Student: A histidine, able both to hydrogen-bond and to offer a flat ring for packing, sits beside a hydrophobic patch on this target, a PRD domain-containing protein from Bacillales. What suits that site in a 63-residue minibinder?

Target sequence: MHMIEEIVREVAGPADENMSEYSECKRLMRMIESEMREKKIDIPRDRWLAICAHLLAFVRRMASGEKLPQVEAELFEEIHPEMLSLSSRVLFGEETCSQEDGTEVFLLAVHFEAIRANQGK

Starting binder: QNRFKKGVALGKILDAAQKGDEKAFARYFKEAMGEKAEDESLEEIRKKYHTVFEQVQSVFRNQ

The two are predicted to dock like this:
Amino acid sequence: MHMIEEIVREVAGPADENMSEYSECKRLMRMIESEMREKKIDIPRDRWLAICAHLLAFVRRMASGEKLPQVEAELFEEIHPEMLSLSSRVLFGEETCSQEDGTEVFLLAVHFEAIRANQGK
Amino acid sequence: QNRFKKGVALGKILDAAQKGDEKAFARYFKEAMGEKAEDESLEEIRKKYHTVFEQVQSVFRNQ
């Protein structure tokens, strides 16, 4: 069973599955799955649903050019560096992001911190 | 003093978002922003970061 395909279909509805937004969202989710599997971190289905909705919104913001307001750099200090790096790699393909994209990196990393905290400590 | 409050701000931001308490979220978010947000009212912060609040809140939503 390919859970990512099911999650995207459930969140996005009966839209055309060949839309670039859905394909890009699936690609990002596969990156997360691969990285988290390597770290031995399990992502529950309900978290995948939340991450999927988040990633679709992100993909649409990139397409439209909408920018979220910047968050203060001190908030990044509260998140484990490996979760910030994972977020930046997934969203932008880089270990660090531009300052203007920091909010996007931070918001996805909050998902990862929540999953990490719930899993084992 | 702001340094002490910044040190716990993320936890409080997450708690407020989980509870759906946008006023508390904005207050802690303003604290985390420190001097950069000193000139902005709580309502200005709440409006500016409403989408951030919604995205953080969604982290905790169950199906």

Tutor: Every structure and outcome here is computed, with each effect judged by how a structure predictor rates the interface and nothing measured in a lab. Mutations are always in the binder, and each variant is built on and compared with the current lead, initially the starting design.

Student: Binder Q55, in helix 3, hydrogen-bonds to that histidine, target H54, and rests against target L107. What does Q55Y do?

Tutor: It is expected to hurt, so Q55 stays. The variant has no reliable placement on the target, but a bulky ring may be a poor substitute for the amide there.

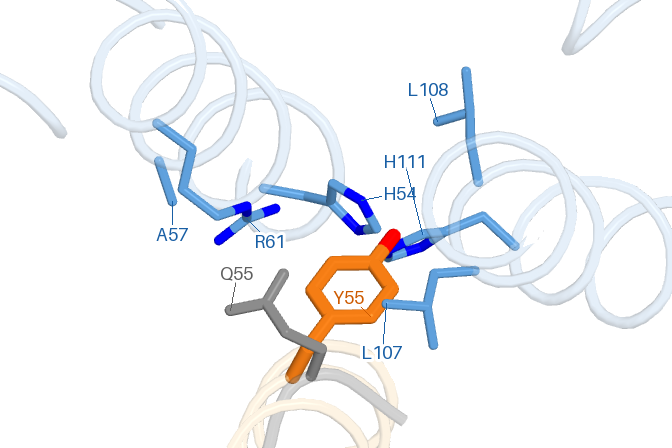
Q55Y overlaid on the earlier design's pose, with the old side chain gray, the new one orange, and target residues including H54, R61 and L107 blue. Here and below, any dashes link polar atoms that lie close in one sampled model; the text goes by what most predictions agree on, which may be fewer bonds.

Student: Binder Y49, in helix 3, lies against target P69 and hydrogen-bonds to the Q70 backbone, while the binder's terminal Q63 touches target L49. How about Y49W+Q63L?

Tutor: That is a poorer predicted binder, and it is set aside. Its pose is uncertain. Tryptophan might be too large beside the target loop, but either mutation could be responsible.

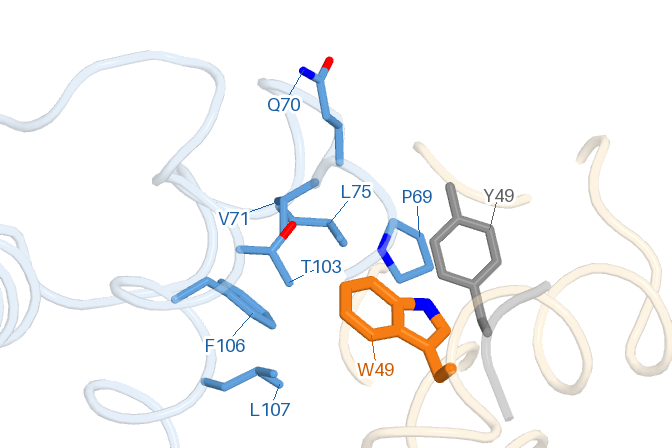
Y49W near target P69, Q70 and V71.

Student: Binder K36, in a loop, just brushes target E72, and V52 in helix 3 grazes target P69, T103 and L107. What happens with K36E+V52I?

Tutor: It scores below the current lead and is dropped. There is no dependable structure to inspect. Glutamate could repel target E72, or isoleucine could crowd the interface, and the pair cannot separate those possibilities.

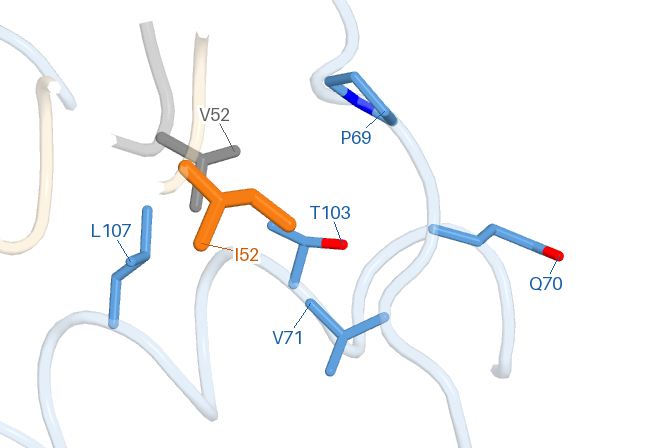
V52I with target P69, T103 and L107.

Student: V8 sits in a binder loop with no consistent target contact. And V8S?

Tutor: V8S is expected to help, and this variant becomes the current lead. Serine hydrogen-bonds to target E78 and the pose shifts. The backbones of binder A9 and L10 now bond to E78 too, and binder F4 meets target E113. A small hydroxyl probably suits that carboxylate better than valine's methyl groups do.

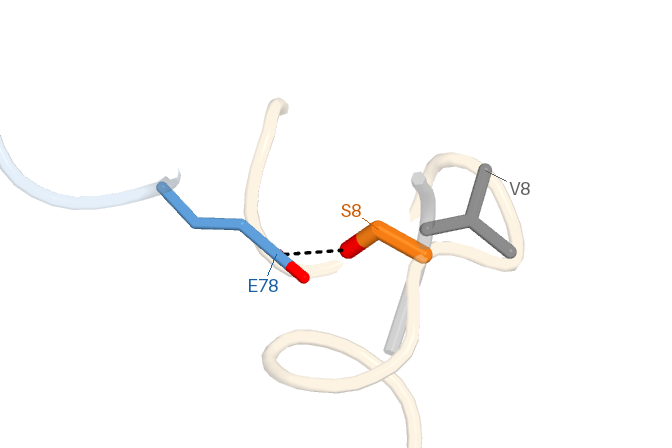
V8S beside target E78.

Student: Binder K48, in helix 3, leans on target P69. How does K48F fare?

Tutor: It is predicted to destabilize the complex greatly, so lysine remains. No trustworthy pose emerges. Aromatic rings often stack well on proline, but perhaps this spot needs a slender, flexible chain or its charge.

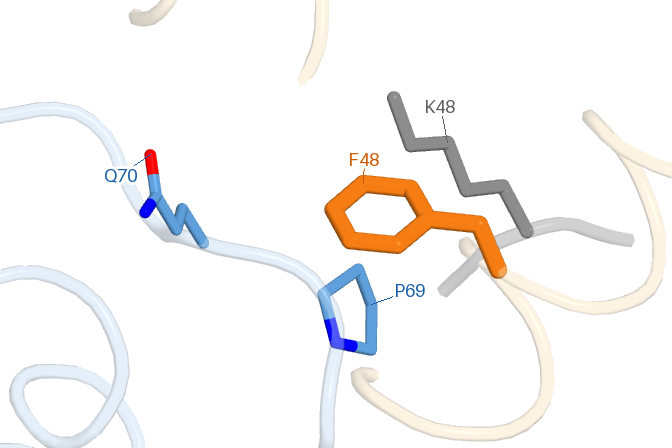
K48F superimposed on the earlier design's pose, by target P69 and Q70.

Student: In binder helix 3, Q55 contacts target H54 and L107, while V59 touches target V110 and H111 and has a backbone hydrogen bond with R47. What about Q55M+V59F?

Tutor: The pair is computed to be unfavorable and is not kept. M55 lies against target R61 and L107 without the H54 bond. F59 retains valine's contacts and adds packing on target R47 and A114. Elsewhere, binder A9 and L10 lose their bonds to target E78, and binder F29 leaves target L75. The added packing seemingly fails to repay these losses.

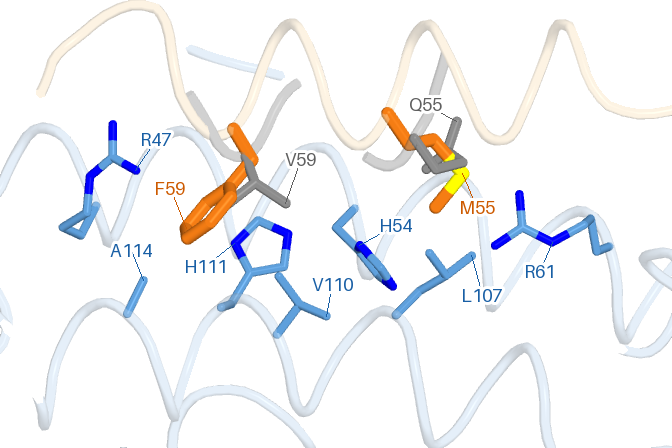
Q55M+V59F among target R47, H54, R61, L107, V110, H111 and A114.

Student: Binder I13, in helix 1, sits against target L75. What is the effect of I13V?

Tutor: It scores far below the current lead, so I13 stays. The binder can no longer be placed with confidence. Valine is only one carbon smaller, which suggests that isoleucine's full reach toward target L75 matters.

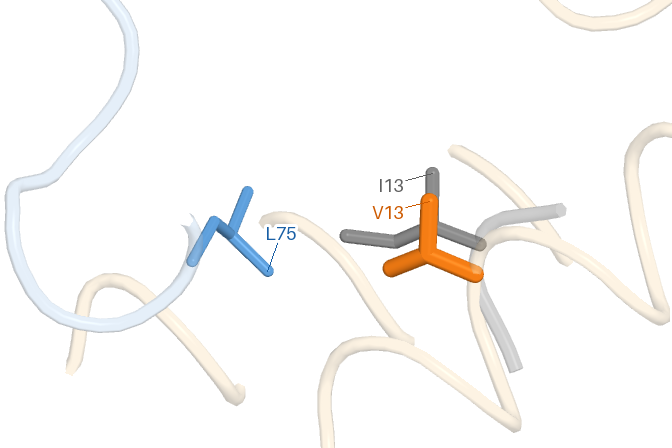
I13V next to target L75.

Student: Binder L14, also in helix 1, only skims target V110, and binder K48 rests on target P69. What comes of L14V+K48N?

Tutor: A much poorer predicted binder, which is discarded. Its binding mode is unresolved. Both side chains get shorter and may fall short of their partners, though neither can be blamed individually.

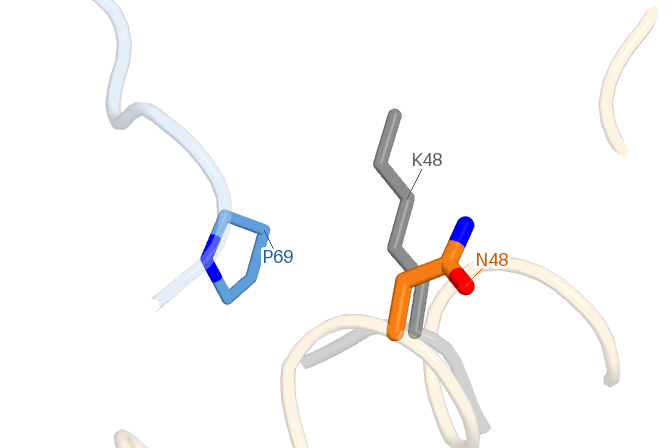
K48N laid over the earlier design's pose, beside target P69.

Student: In binder helix 2, F29 contacts target V71 and L75. What does F29M do?

Tutor: It is predicted to stabilize the complex and joins V8S in the current lead. Methionine touches the same residues, while binder A9 gains contact with target E74 and binder A32 with target E72. A flexible hydrophobic chain may let the neighboring surfaces settle closer than a rigid ring allows.

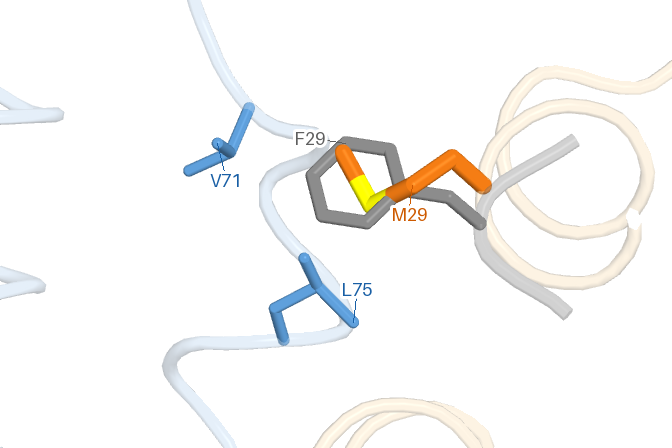
F29M against target V71 and L75.

Student: F4, in the binder's opening loop, touches target E113. How does F4N compare?

Tutor: It scores about level with the current lead, which keeps F4. Asparagine finds no lasting target contact, and binder R3 loses its contact with target A117. These peripheral contacts apparently contribute little.

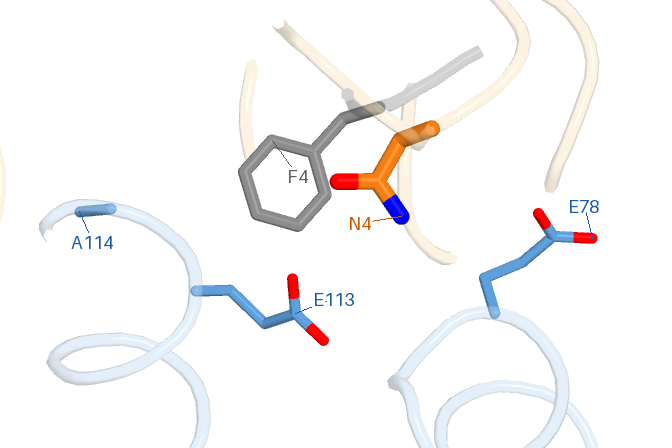
F4N with target E78, E113 and A114.

Student: Binder Q55 now both bonds to and packs against target H54, and still touches target L107. What about Q55M alone?

Tutor: That is computed to be strongly unfavorable, and glutamine stays. No reliable pose results. Methionine is similar in length but lacks the amide, so polar bonding probably matters here. It may also account for the earlier Q55M+V59F result, although that variant has a different background.

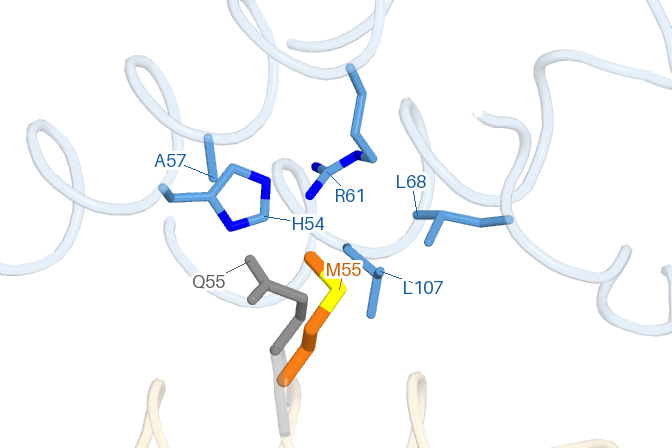
Q55M near target H54, R61 and L107.

Student: Binder M29 lies on target V71 and L75. And if we take M29R?

Tutor: It is expected to hurt badly, so methionine is retained. The placement is too uncertain to read contacts from, but burying a charge against valine and leucine would likely be costly. Both phenylalanine and methionine offer them a nonpolar surface.

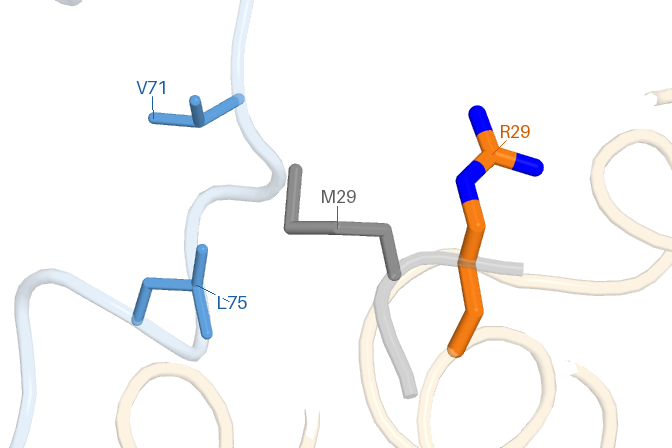
M29R overlaid on the earlier design's pose, with target V71 and L75.

Student: Binder K48 and V52 both touch target P69 in the current lead. What happens with K48G+V52F?

Tutor: The variant scores far below the current lead and is left behind. G48 hardly reaches P69, while F52 spreads across target V71, T103, F106 and L107. Binder A9, M29 and A32 lose their contacts with target E74, L75 and E72, respectively. The ring may wedge the surfaces apart, and glycine may loosen the helix. Extra contacts at one position can come at the expense of others.

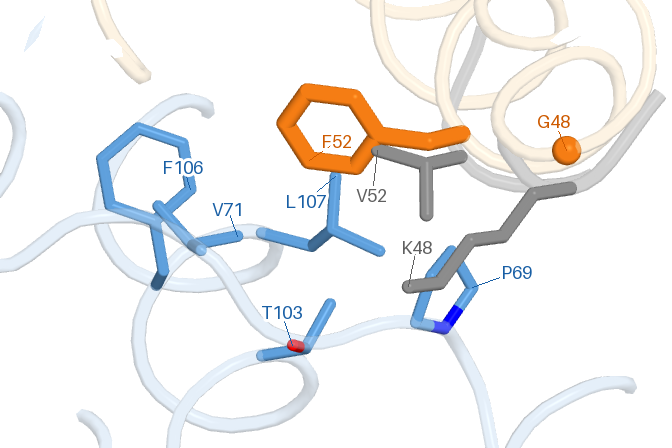
K48G+V52F among target P69, V71, T103, F106 and L107.

Student: Binder S58, in helix 3, makes only glancing contact with target A50 and H111. How about S58L?

Tutor: This is a better predicted binder and becomes the current lead. Leucine settles on target A53 and H54. Binder Q55 also gains contact with target R61, and binder F4 with target E78. Leucine probably covers a methyl group and ring surface that serine leaves open, and it generally favors a helix.

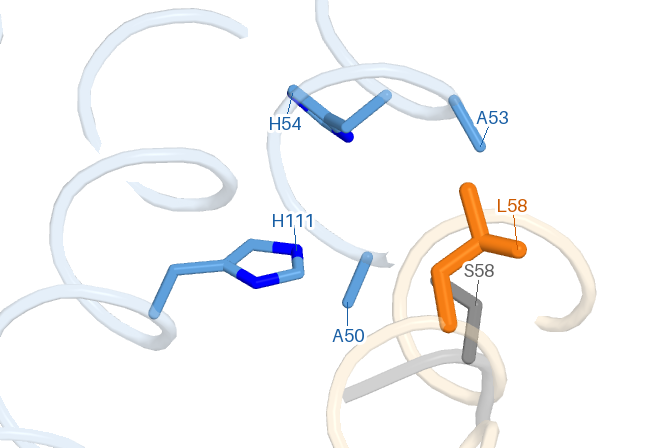
S58L with target A50, A53, H54 and H111.

Student: Binder Y49 still touches target P69 and bonds to the Q70 backbone. What does removing its hydroxyl with Y49F do?

Tutor: It is computed to be roughly neutral, and Y49 stays. Phenylalanine keeps the P69 contact without the hydrogen bond, and binder S8 gains packing against target E78. The ring therefore seems to be the useful part.

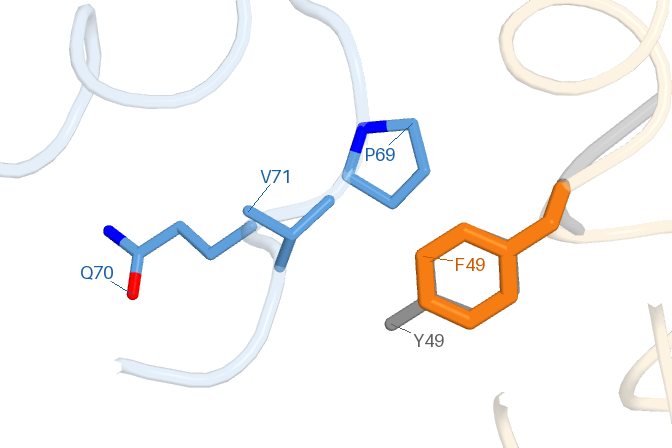
Y49F beside target P69, Q70 and V71.

Student: Q1, at the tip of the binder's opening loop, has no stable contact with the target. What about Q1M?

Tutor: It is expected to make little difference and is not adopted. Methionine finds no steady partner either. Binder L10 gains contact with target I79 while binder F4 loses target E78. The terminus probably lies outside the working interface.

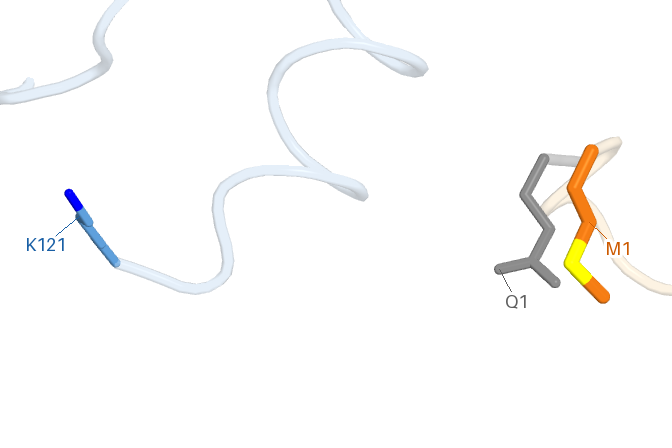
Q1M with target K121.

Student: Binder A9, in helix 1, rests against target E74. How does A9G fare?

Tutor: It scores about the same as the current lead, so alanine remains. Glycine gives up the E74 contact and makes a backbone hydrogen bond to target E78, while binder F4 loses its contact there. The gains and losses may simply cancel.

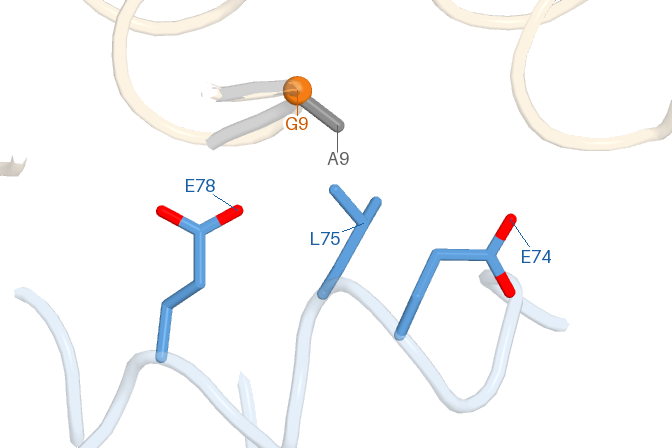
A9G near target E74, L75 and E78.

Student: Binder Q55 now contacts target H54, R61 and L107, with its hydrogen bond going to H54. What does Q55N do?

Tutor: Predicted binding is essentially unchanged, and the current lead keeps Q55. Asparagine still packs against target H54 and L107 but hydrogen-bonds to R61 instead. Set beside tyrosine and methionine, this suggests that a compact amide matters more than which partner it bonds to.

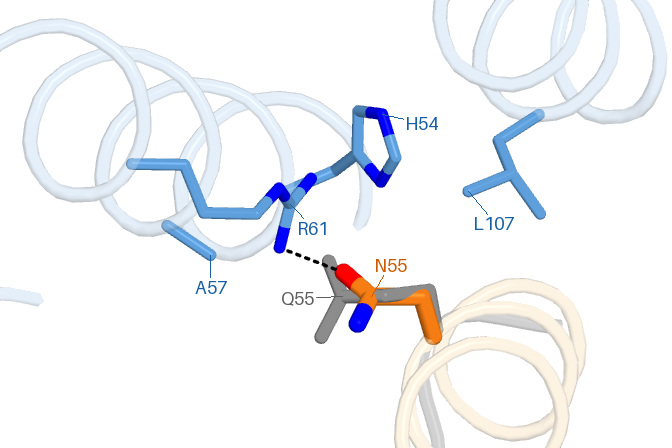
Q55N among target H54, A57, R61 and L107.

Student: Binder L10, in helix 1, touches target E78 and F106, and binder V56, in helix 3, scarcely reaches target L107. What about L10Y+V56L?

Tutor: Together they are predicted to stabilize the complex, and both are kept. Y10 spans target E78, I79, F106 and V110, while L56 lies against target L107 and V110. Binder K5 and S8 now pack against target E78, although S8 loses its hydrogen bond there and binder F4 leaves target E78 and E113. Fuller coverage of the hydrophobic patch probably outweighs those losses, but neither mutation can be credited alone.

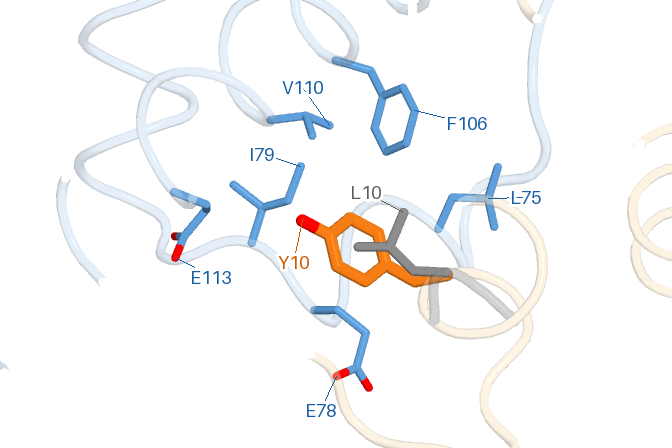
L10Y with target E78, I79, F106 and V110.

Student: Which design comes out best overall?

Tutor: The one carrying V8S+L10Y+F29M+V56L+S58L. It is a far better predicted binder than the start, and its interface is modelled with confidence.

Its sequence: QNRFKKGSAYGKILDAAQKGDEKAFARYMKEAMGEKAEDESLEEIRKKYHTVFEQLQLVFRNQ

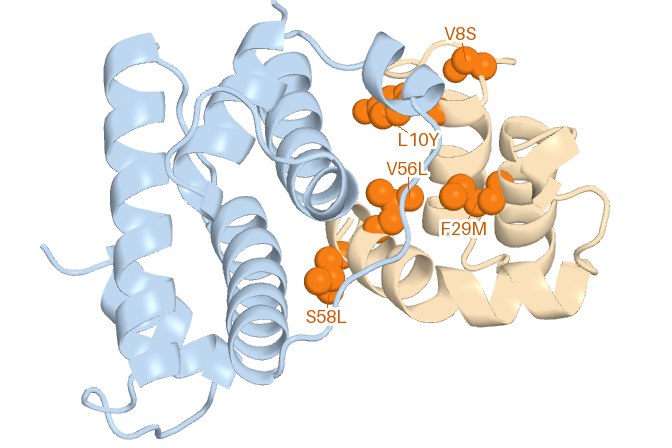
The whole final complex, with the target pale blue, the binder pale orange, and side chains that differ from the start as orange spheres.

Student: So what does this target want from a binder?

Tutor: The predictions favor well-fitted nonpolar side chains over target V71, L75, F106, L107 and V110. On the binder, that means isoleucine at 13, methionine at 29, and tyrosine at 10 together with leucine at 56. Around target H54 and R61, they favor an amide at binder position 55, either glutamine or asparagine, with leucine at 58 covering target A53 and H54.

Beside target P69, they favor keeping binder K48 and a tyrosine or phenylalanine at 49. Near target E78, serine is preferred to valine at binder position 8, although its hydrogen bond is absent from the final model. Binder positions 1, 4 and 9 tolerate the substitutions tried.

The predictions argue against shortening binder I13, placing arginine at 29 or phenylalanine at 48, and replacing the amide at 55 with methionine or tyrosine. Extra bulk at binder positions 49, 52 and 59 also calls for caution, though that evidence comes only from paired mutations.